User: The target is acyl carrier protein from Burkholderiales: MTTTFERIVSMLVKDYQLNADALTPDSALDELGIDSLGVAELMFNVEDEFKITLPPEAARLATVGDVVHYIDGLVAAQHGVPVPGGLIKAPLSPAA

The starting design is a 64-residue minibinder: PSEFMRRFYALARKLIPQGPRRIMFFKSQFQLNLSEAESDQAKREKRTALAVLEQNLADLYAAQ

Predicted complex (target, then binder):
């Protein structure tokens, strides 16, 4: 089973030529060399990978962990709740 | 045009046929980045890019 974090790390390594050993949830995207255009492109690849639809509002995504949490929230809202650690529920979307 | 502007237009061209939702997210992220830009030159370039994008989107989606 592959976590959201592991999938994002794989995408960053493969498509952005980054080193997996240097990637943690605290890794800052701008320090990885990913600017606003890169973030937008990453998130569109995420749409295809996770089969989600990004809302039109800007998201302030500073770290890899911010991306992971953002994706997990969207997946939960759009496909039912994936629980961190593997349980699946279908609650109403939490307030955010 | 600058390297940033080349990348901006290349990405926008790729996204326009994919639908308005991706373009709106792209625009919103760009507007956030613009509000945080540190130089007048960077702000001017990004405002120009945004204006061109919005103009093309208005024309495109008004025709639908």
């Amino acid at each position: 089973m592959t976590t959201t974090f592991e999938r994002i790390v794989s995408m960053l390594v493969k498509d952005y030529q980054l080193n997996a050993d240097a990637l943690t949830p605290d890794s800052a995207l701008d320090e990885l060399g990913i600017d606003s255009l890169g973030v937008a492109e990453l998130m569109f690849n995420v749409e295809d990978e996770f089969k989600i639809t990004l809302p039109p509002e800007a998201a302030r995504l500073a770290t890899v962990g911010d991306v992971v949490h953002y994706i997990d929230g969207l997946v939960a809202a759009q496909h039912g709740v994936p629980v961190p650690g593997g349980l699946i529920k279908a609650p109403l979307s939490p307030a955010a | 045009p600058s390297e940033f502007m080349r990348r901006f237009y290349a990405l926008a061209r790729k996204l326009i046929p994919q639908g308005p939702r991706r373009i709106m997210f792209f625009k919103s992220q760009f507007q956030l980045n613009l509000s945080e830009a540190e130089s007048d030159q960077a702000k001017r370039e990004k405002r120009t890019a945004l204006a061109v994008l919005e103009q093309n989107l208005a024309d495109l989606y008004a025709a639908q």

Where does it sit?

Advisor: Its first two helices cover a hydrophobic patch formed by the target's Leu37, Ala40, Met43, Phe44 and Leu54. Around this lie the target's acidic Asp35, Glu41, Glu47 and Asp48, and its loop from Thr53 to Arg60. All structures and binding effects here are computed and would need experiments to confirm them.

User: What does R21K+F25D, in helix 2, do?

Advisor: The modelled interface deteriorates. Binder Arg21 originally rests against target Thr53, and binder Phe25 against target Met43, Phe44 and Leu54. This candidate cannot be placed reliably, so its contacts are unknown. A carboxylate probably suits that greasy patch poorly, though the two changes are not separated. The start remains the reference, the design to beat.

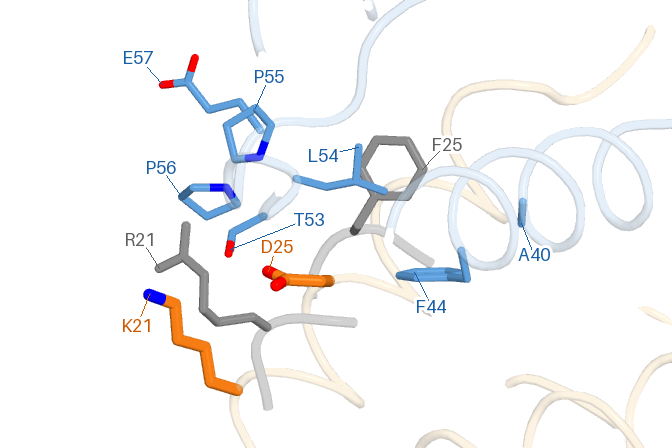
R21K+F25D near target Phe44, Thr53 and Leu54, with old side chains gray, new ones orange and target residues blue. Only one of the repeated predictions is pictured each time, with dashes for its possible hydrogen bonds; the text counts only contacts that most of the models share.

User: How about L32I, further along that helix?

Advisor: The modelled interface holds steady. Binder Leu32 lies against target Ala58 and Arg60. The similarly sized isoleucine keeps both and adds target Ala59, with no evident benefit, so leucine stays.

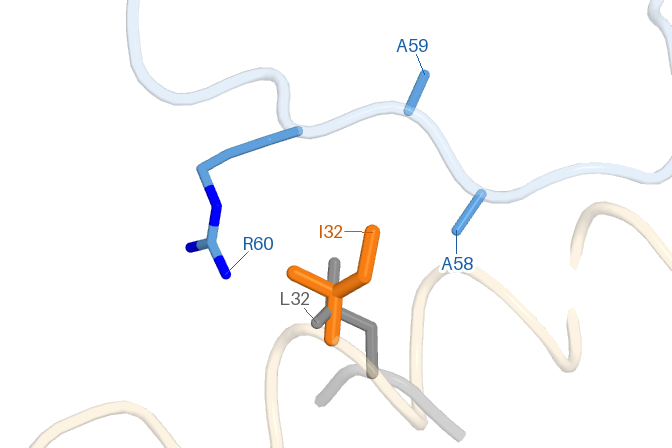
L32I beside target Ala58, Ala59 and Arg60.

User: And E36G?

Advisor: It makes little difference to the modelled interface. Binder Glu36 gives up its salt bridge to target Arg60, while binder Leu11 gains contact with target Phe44. The bridge may be dispensable, or its loss offset. The reference stands.

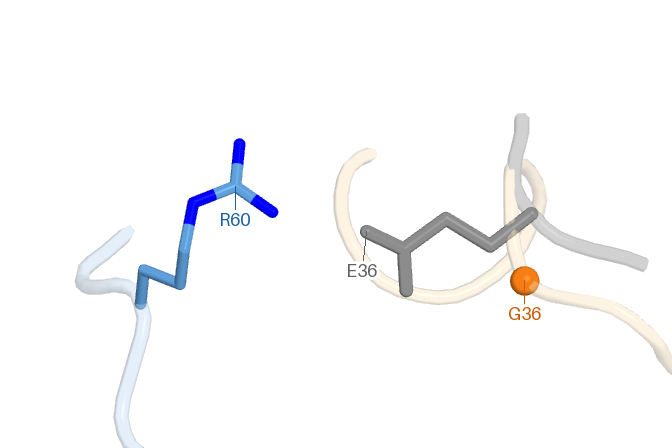
E36G opposite target Arg60.

User: What happens with M24L?

Advisor: The modelled interface is much the same. Binder Met24 only grazes target Pro56. Leucine sits more firmly against that ring, but the contact seems to add little and is not carried forward.

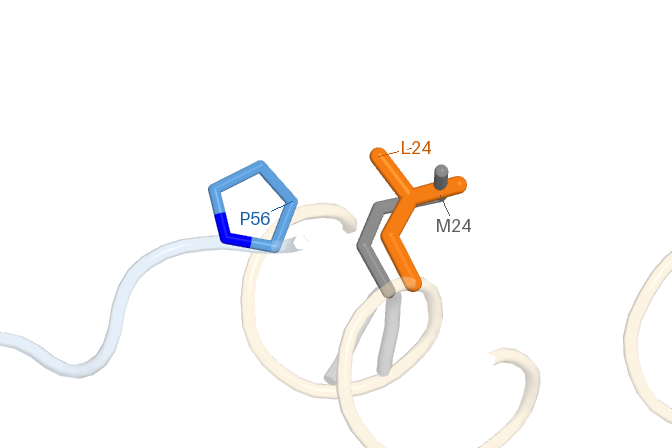
M24L next to target Pro56.

User: What about F8I+F25V?

Advisor: This pair leaves the modelled interface level, and the reference unchanged. In helix 1, binder Ile8 meets target Leu37 as phenylalanine does. Binder Val25 keeps target Phe44 and Leu54 but no longer reaches Met43. Smaller side chains appear tolerable here when they stay hydrophobic.

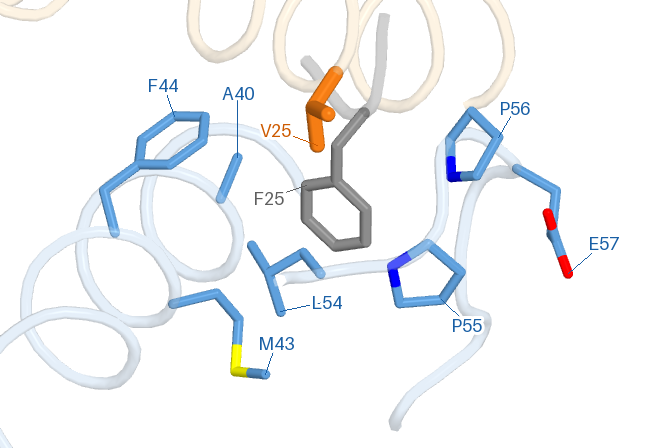
F25V among target Met43, Phe44 and Leu54.

User: And a charge at position 24, with M24E?

Advisor: Again the modelled interface hardly shifts. Binder Glu24 leans on target Pro56, as leucine does there, suggesting that this position is indifferent to polarity. The reference keeps methionine.

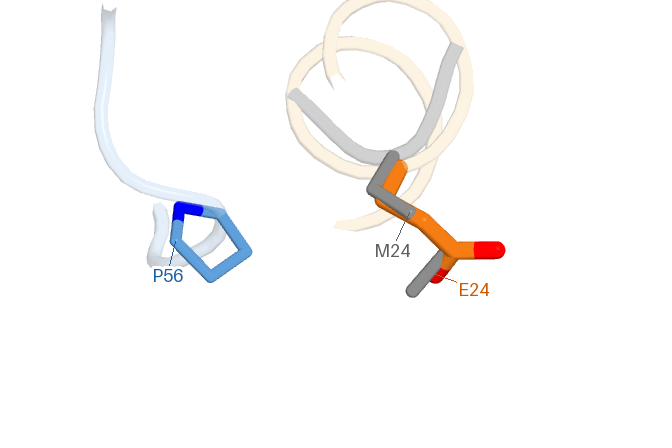
M24E next to target Pro56.

User: How does F26L fare?

Advisor: The modelled interface improves greatly, making this candidate the reference. Binder Phe26, in helix 2, presses against target Leu37, Ala40 and Phe44, whereas leucine only brushes the first two. Target Phe44 now meets binder Leu11, and its backbone takes a hydrogen bond from binder Arg22, while binder Asn33 leaves target Ser36. Removing the bulky ring may let its neighbours settle more closely.

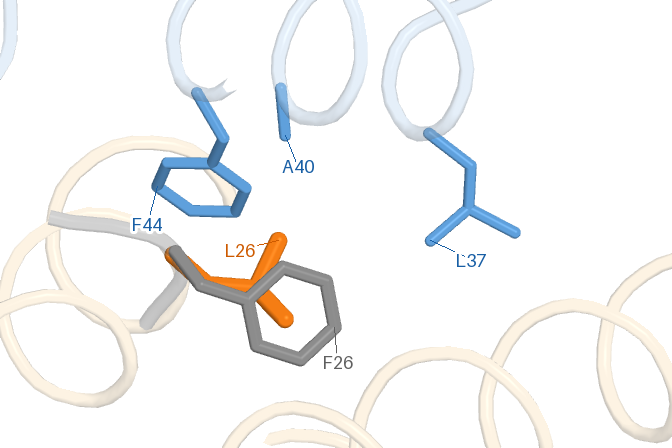
F26L facing target Leu37, Ala40 and Phe44.

User: What does F25W do next door?

Advisor: With it, the modelled interface improves, and the change is kept. Binder Trp25 retains target Met43, Phe44 and Leu54 and also reaches Ala40 and Leu61, although binder Met24 loses target Pro56. The larger indole plausibly fills the hydrophobic patch more completely.

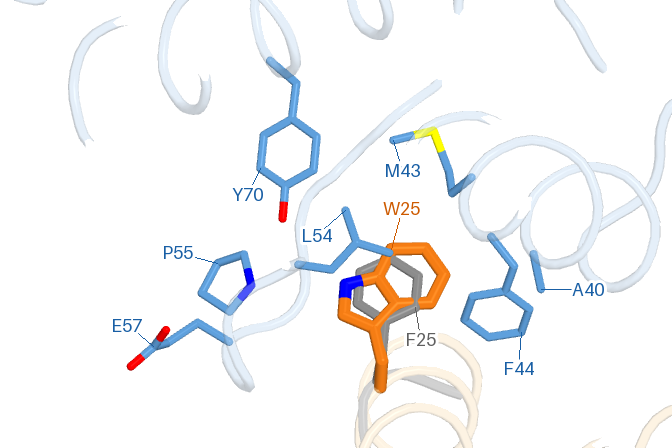
F25W among target Ala40, Met43, Phe44 and Leu54.

User: And F4W+L32I?

Advisor: No clear change shows in the modelled interface, so the pair is set aside. Binder Trp4, in helix 1, covers target Leu37 just as phenylalanine does. Binder Ile32 keeps target Ala58 but loses Arg60. Neither finds a new partner.

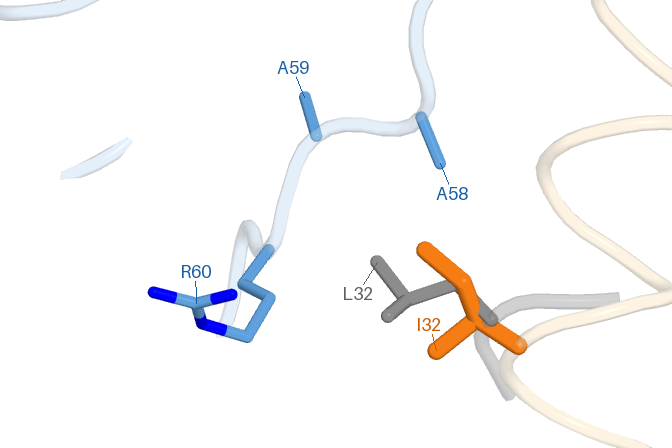
L32I alongside target Ala58, Ala59 and Arg60.

User: What comes of R21Q+R22V?

Advisor: The modelled interface deteriorates sharply. In the reference, both binder arginines form salt bridges with target Glu47, and Arg22 also engages target Asp48 and the Phe44 backbone. Binder Gln21 instead hydrogen-bonds to the backbone of target Leu54 and touches Pro55 and Pro56, while binder Val22 merely rests on target Phe44. Lost charge pairing is the likely cause, and both arginines stay.

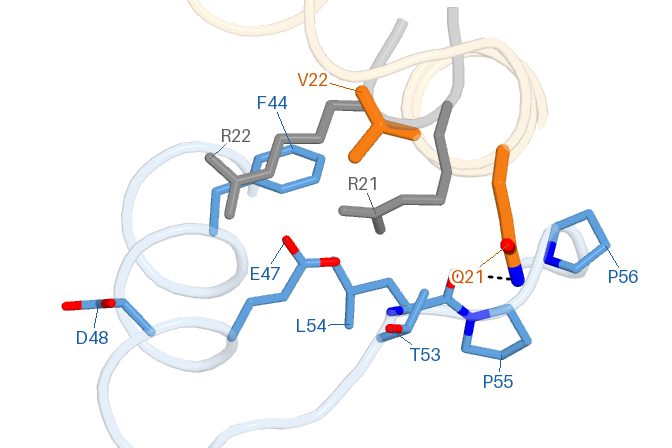
R21Q+R22V near target Phe44, Glu47, Asp48 and Leu54.

User: What about F4W+M24E?

Advisor: Here the modelled interface improves, and both changes enter the reference. The contacts do not explain why: binder position 4 still lies on target Leu37, position 24 has no stable partner before or after, and binder Gln29 loses its packing against target Ala58. Both changes appear in earlier neutral candidates, and neither can take the credit alone.

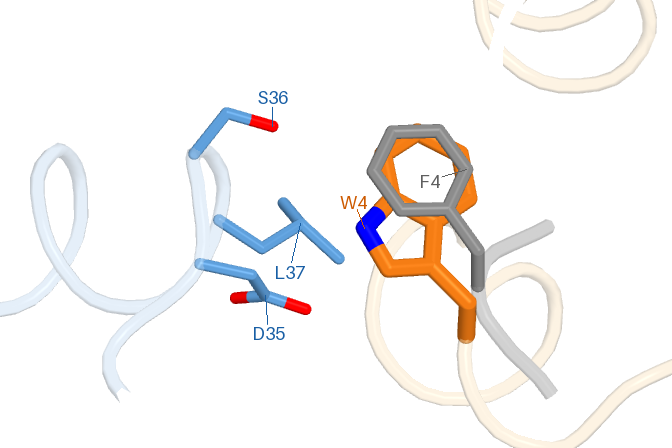
F4W by target Asp35, Ser36 and Leu37.

User: And R22V by itself?

Advisor: The modelled interface deteriorates severely, so arginine remains. Binder Val22 touches target Phe44 but cannot hydrogen-bond to its backbone or pair with target Glu47 and Asp48. New contacts from binder Arg21 to the target's Leu54 backbone and from binder Leu26 to target Phe44 do not compensate. This points to a need for arginine's reach and charge.

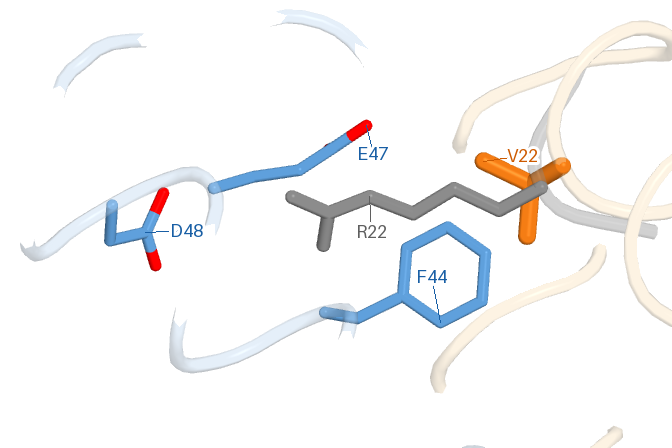
R22V opposite target Phe44, Glu47 and Asp48.

User: How does L11V, in helix 1, turn out?

Advisor: It makes the modelled interface deteriorate. Binder Leu11 spans target Glu41 and Phe44, whereas valine meets Leu37 and Glu41, perhaps being too short for the ring. Binder Ser28 also loses its hydrogen bond to the target's Pro56 backbone, although binder Gln29 and Phe30 pick up target Ala58 and Ser36, respectively. Leucine is retained.

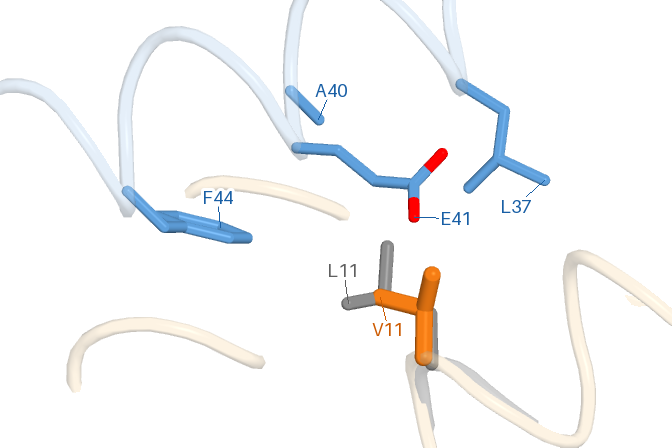
L11V near target Leu37, Glu41 and Phe44.

User: What about K46Y, in helix 3?

Advisor: The modelled interface improves, and this becomes the reference. Binder Lys46 scarcely reaches target Ser36, but tyrosine hydrogen-bonds to it. Binder Trp4 now bonds to the same serine, while binder Phe30 loses target Leu37. The rigid ring may position a polar group better than flexible lysine can.

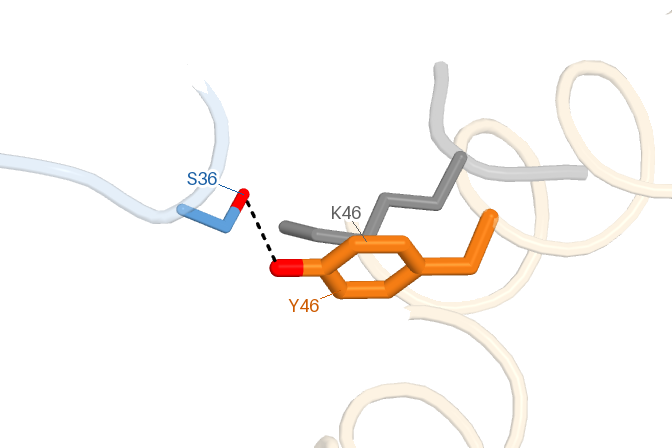
K46Y beside target Ser36.

User: And Q29H+L32I, in helix 2?

Advisor: The modelled interface deteriorates markedly, and neither change is kept. Binder Gln29 lies on target Ala58 and hydrogen-bonds to the Ala59 backbone; histidine turns to the target's Ser36 backbone and Val39. Binder Ile32 trades target Arg60 for Ala59. The hydrogen bonds from binder Trp4 to target Ser36 and binder Arg22 to target Phe44 also vanish. Since L32I is neutral earlier, histidine is the likelier cause.

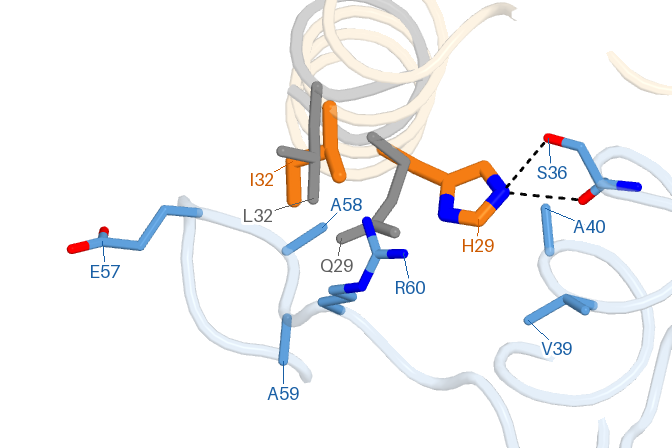
Q29H+L32I near target Ser36, Val39, Ala58, Ala59 and Arg60.

User: What does Q29F do?

Advisor: The modelled interface deteriorates steeply, so glutamine stays. Binder Phe29 contacts target Ser36, Val39 and Ala58, but its ring cannot hydrogen-bond to the Ala59 backbone. Binder Ser28 loses its bond to target Pro56 and touches Glu57. Binder Trp25 gains target Ala58 and a hydrogen bond to Tyr70, yet these additions apparently cannot replace the grip on the loop's backbone.

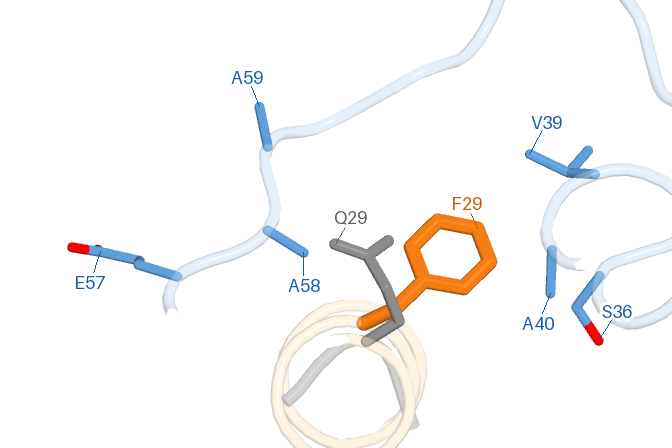
Q29F among target Ser36, Val39, Ala58 and Ala59.

User: Which design is best overall?

Advisor: The one carrying F4W+M24E+F25W+F26L+K46Y, whose modelled interface improves greatly on the start and is confidently predicted: PSEWMRRFYALARKLIPQGPRRIEWLKSQFQLNLSEAESDQAKREYRTALAVLEQNLADLYAAQ

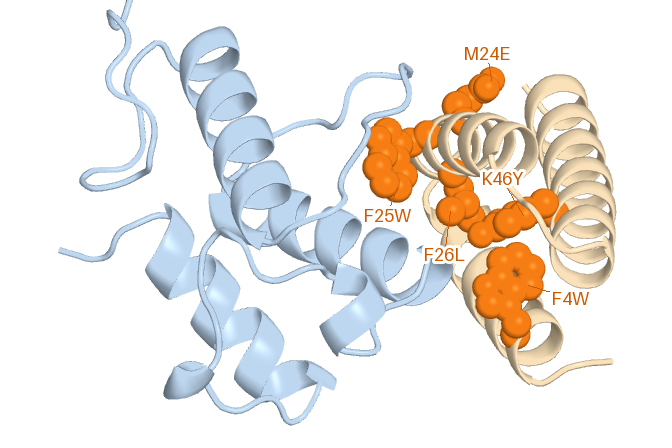
The whole final complex, with the target pale blue, the binder pale orange and side chains that differ from the start as orange spheres.

User: What does this target want from a binder?

Advisor: The predictions favor a hydrophobic centre with polar anchors around it. On binder helix 2, that means tryptophan at 25 against target Met43, Phe44 and Leu54, with leucine rather than phenylalanine at 26. Binder Arg22 pairs with target Glu47 and Asp48, supported by binder Arg21, while binder Ser28 and Gln29 hydrogen-bond to the loop's backbone.

On helix 1, they favor leucine at 11 and hydrophobic side chains at 4 and 8 over target Leu37. On helix 3, tyrosine at 46 supplies a hydrogen bond to target Ser36. Binder positions 24, 32 and 36 look more permissive. The predictions argue against losing the arginine at 22, shortening 11, putting histidine or phenylalanine at 29 and, less certainly, placing an acid at 25.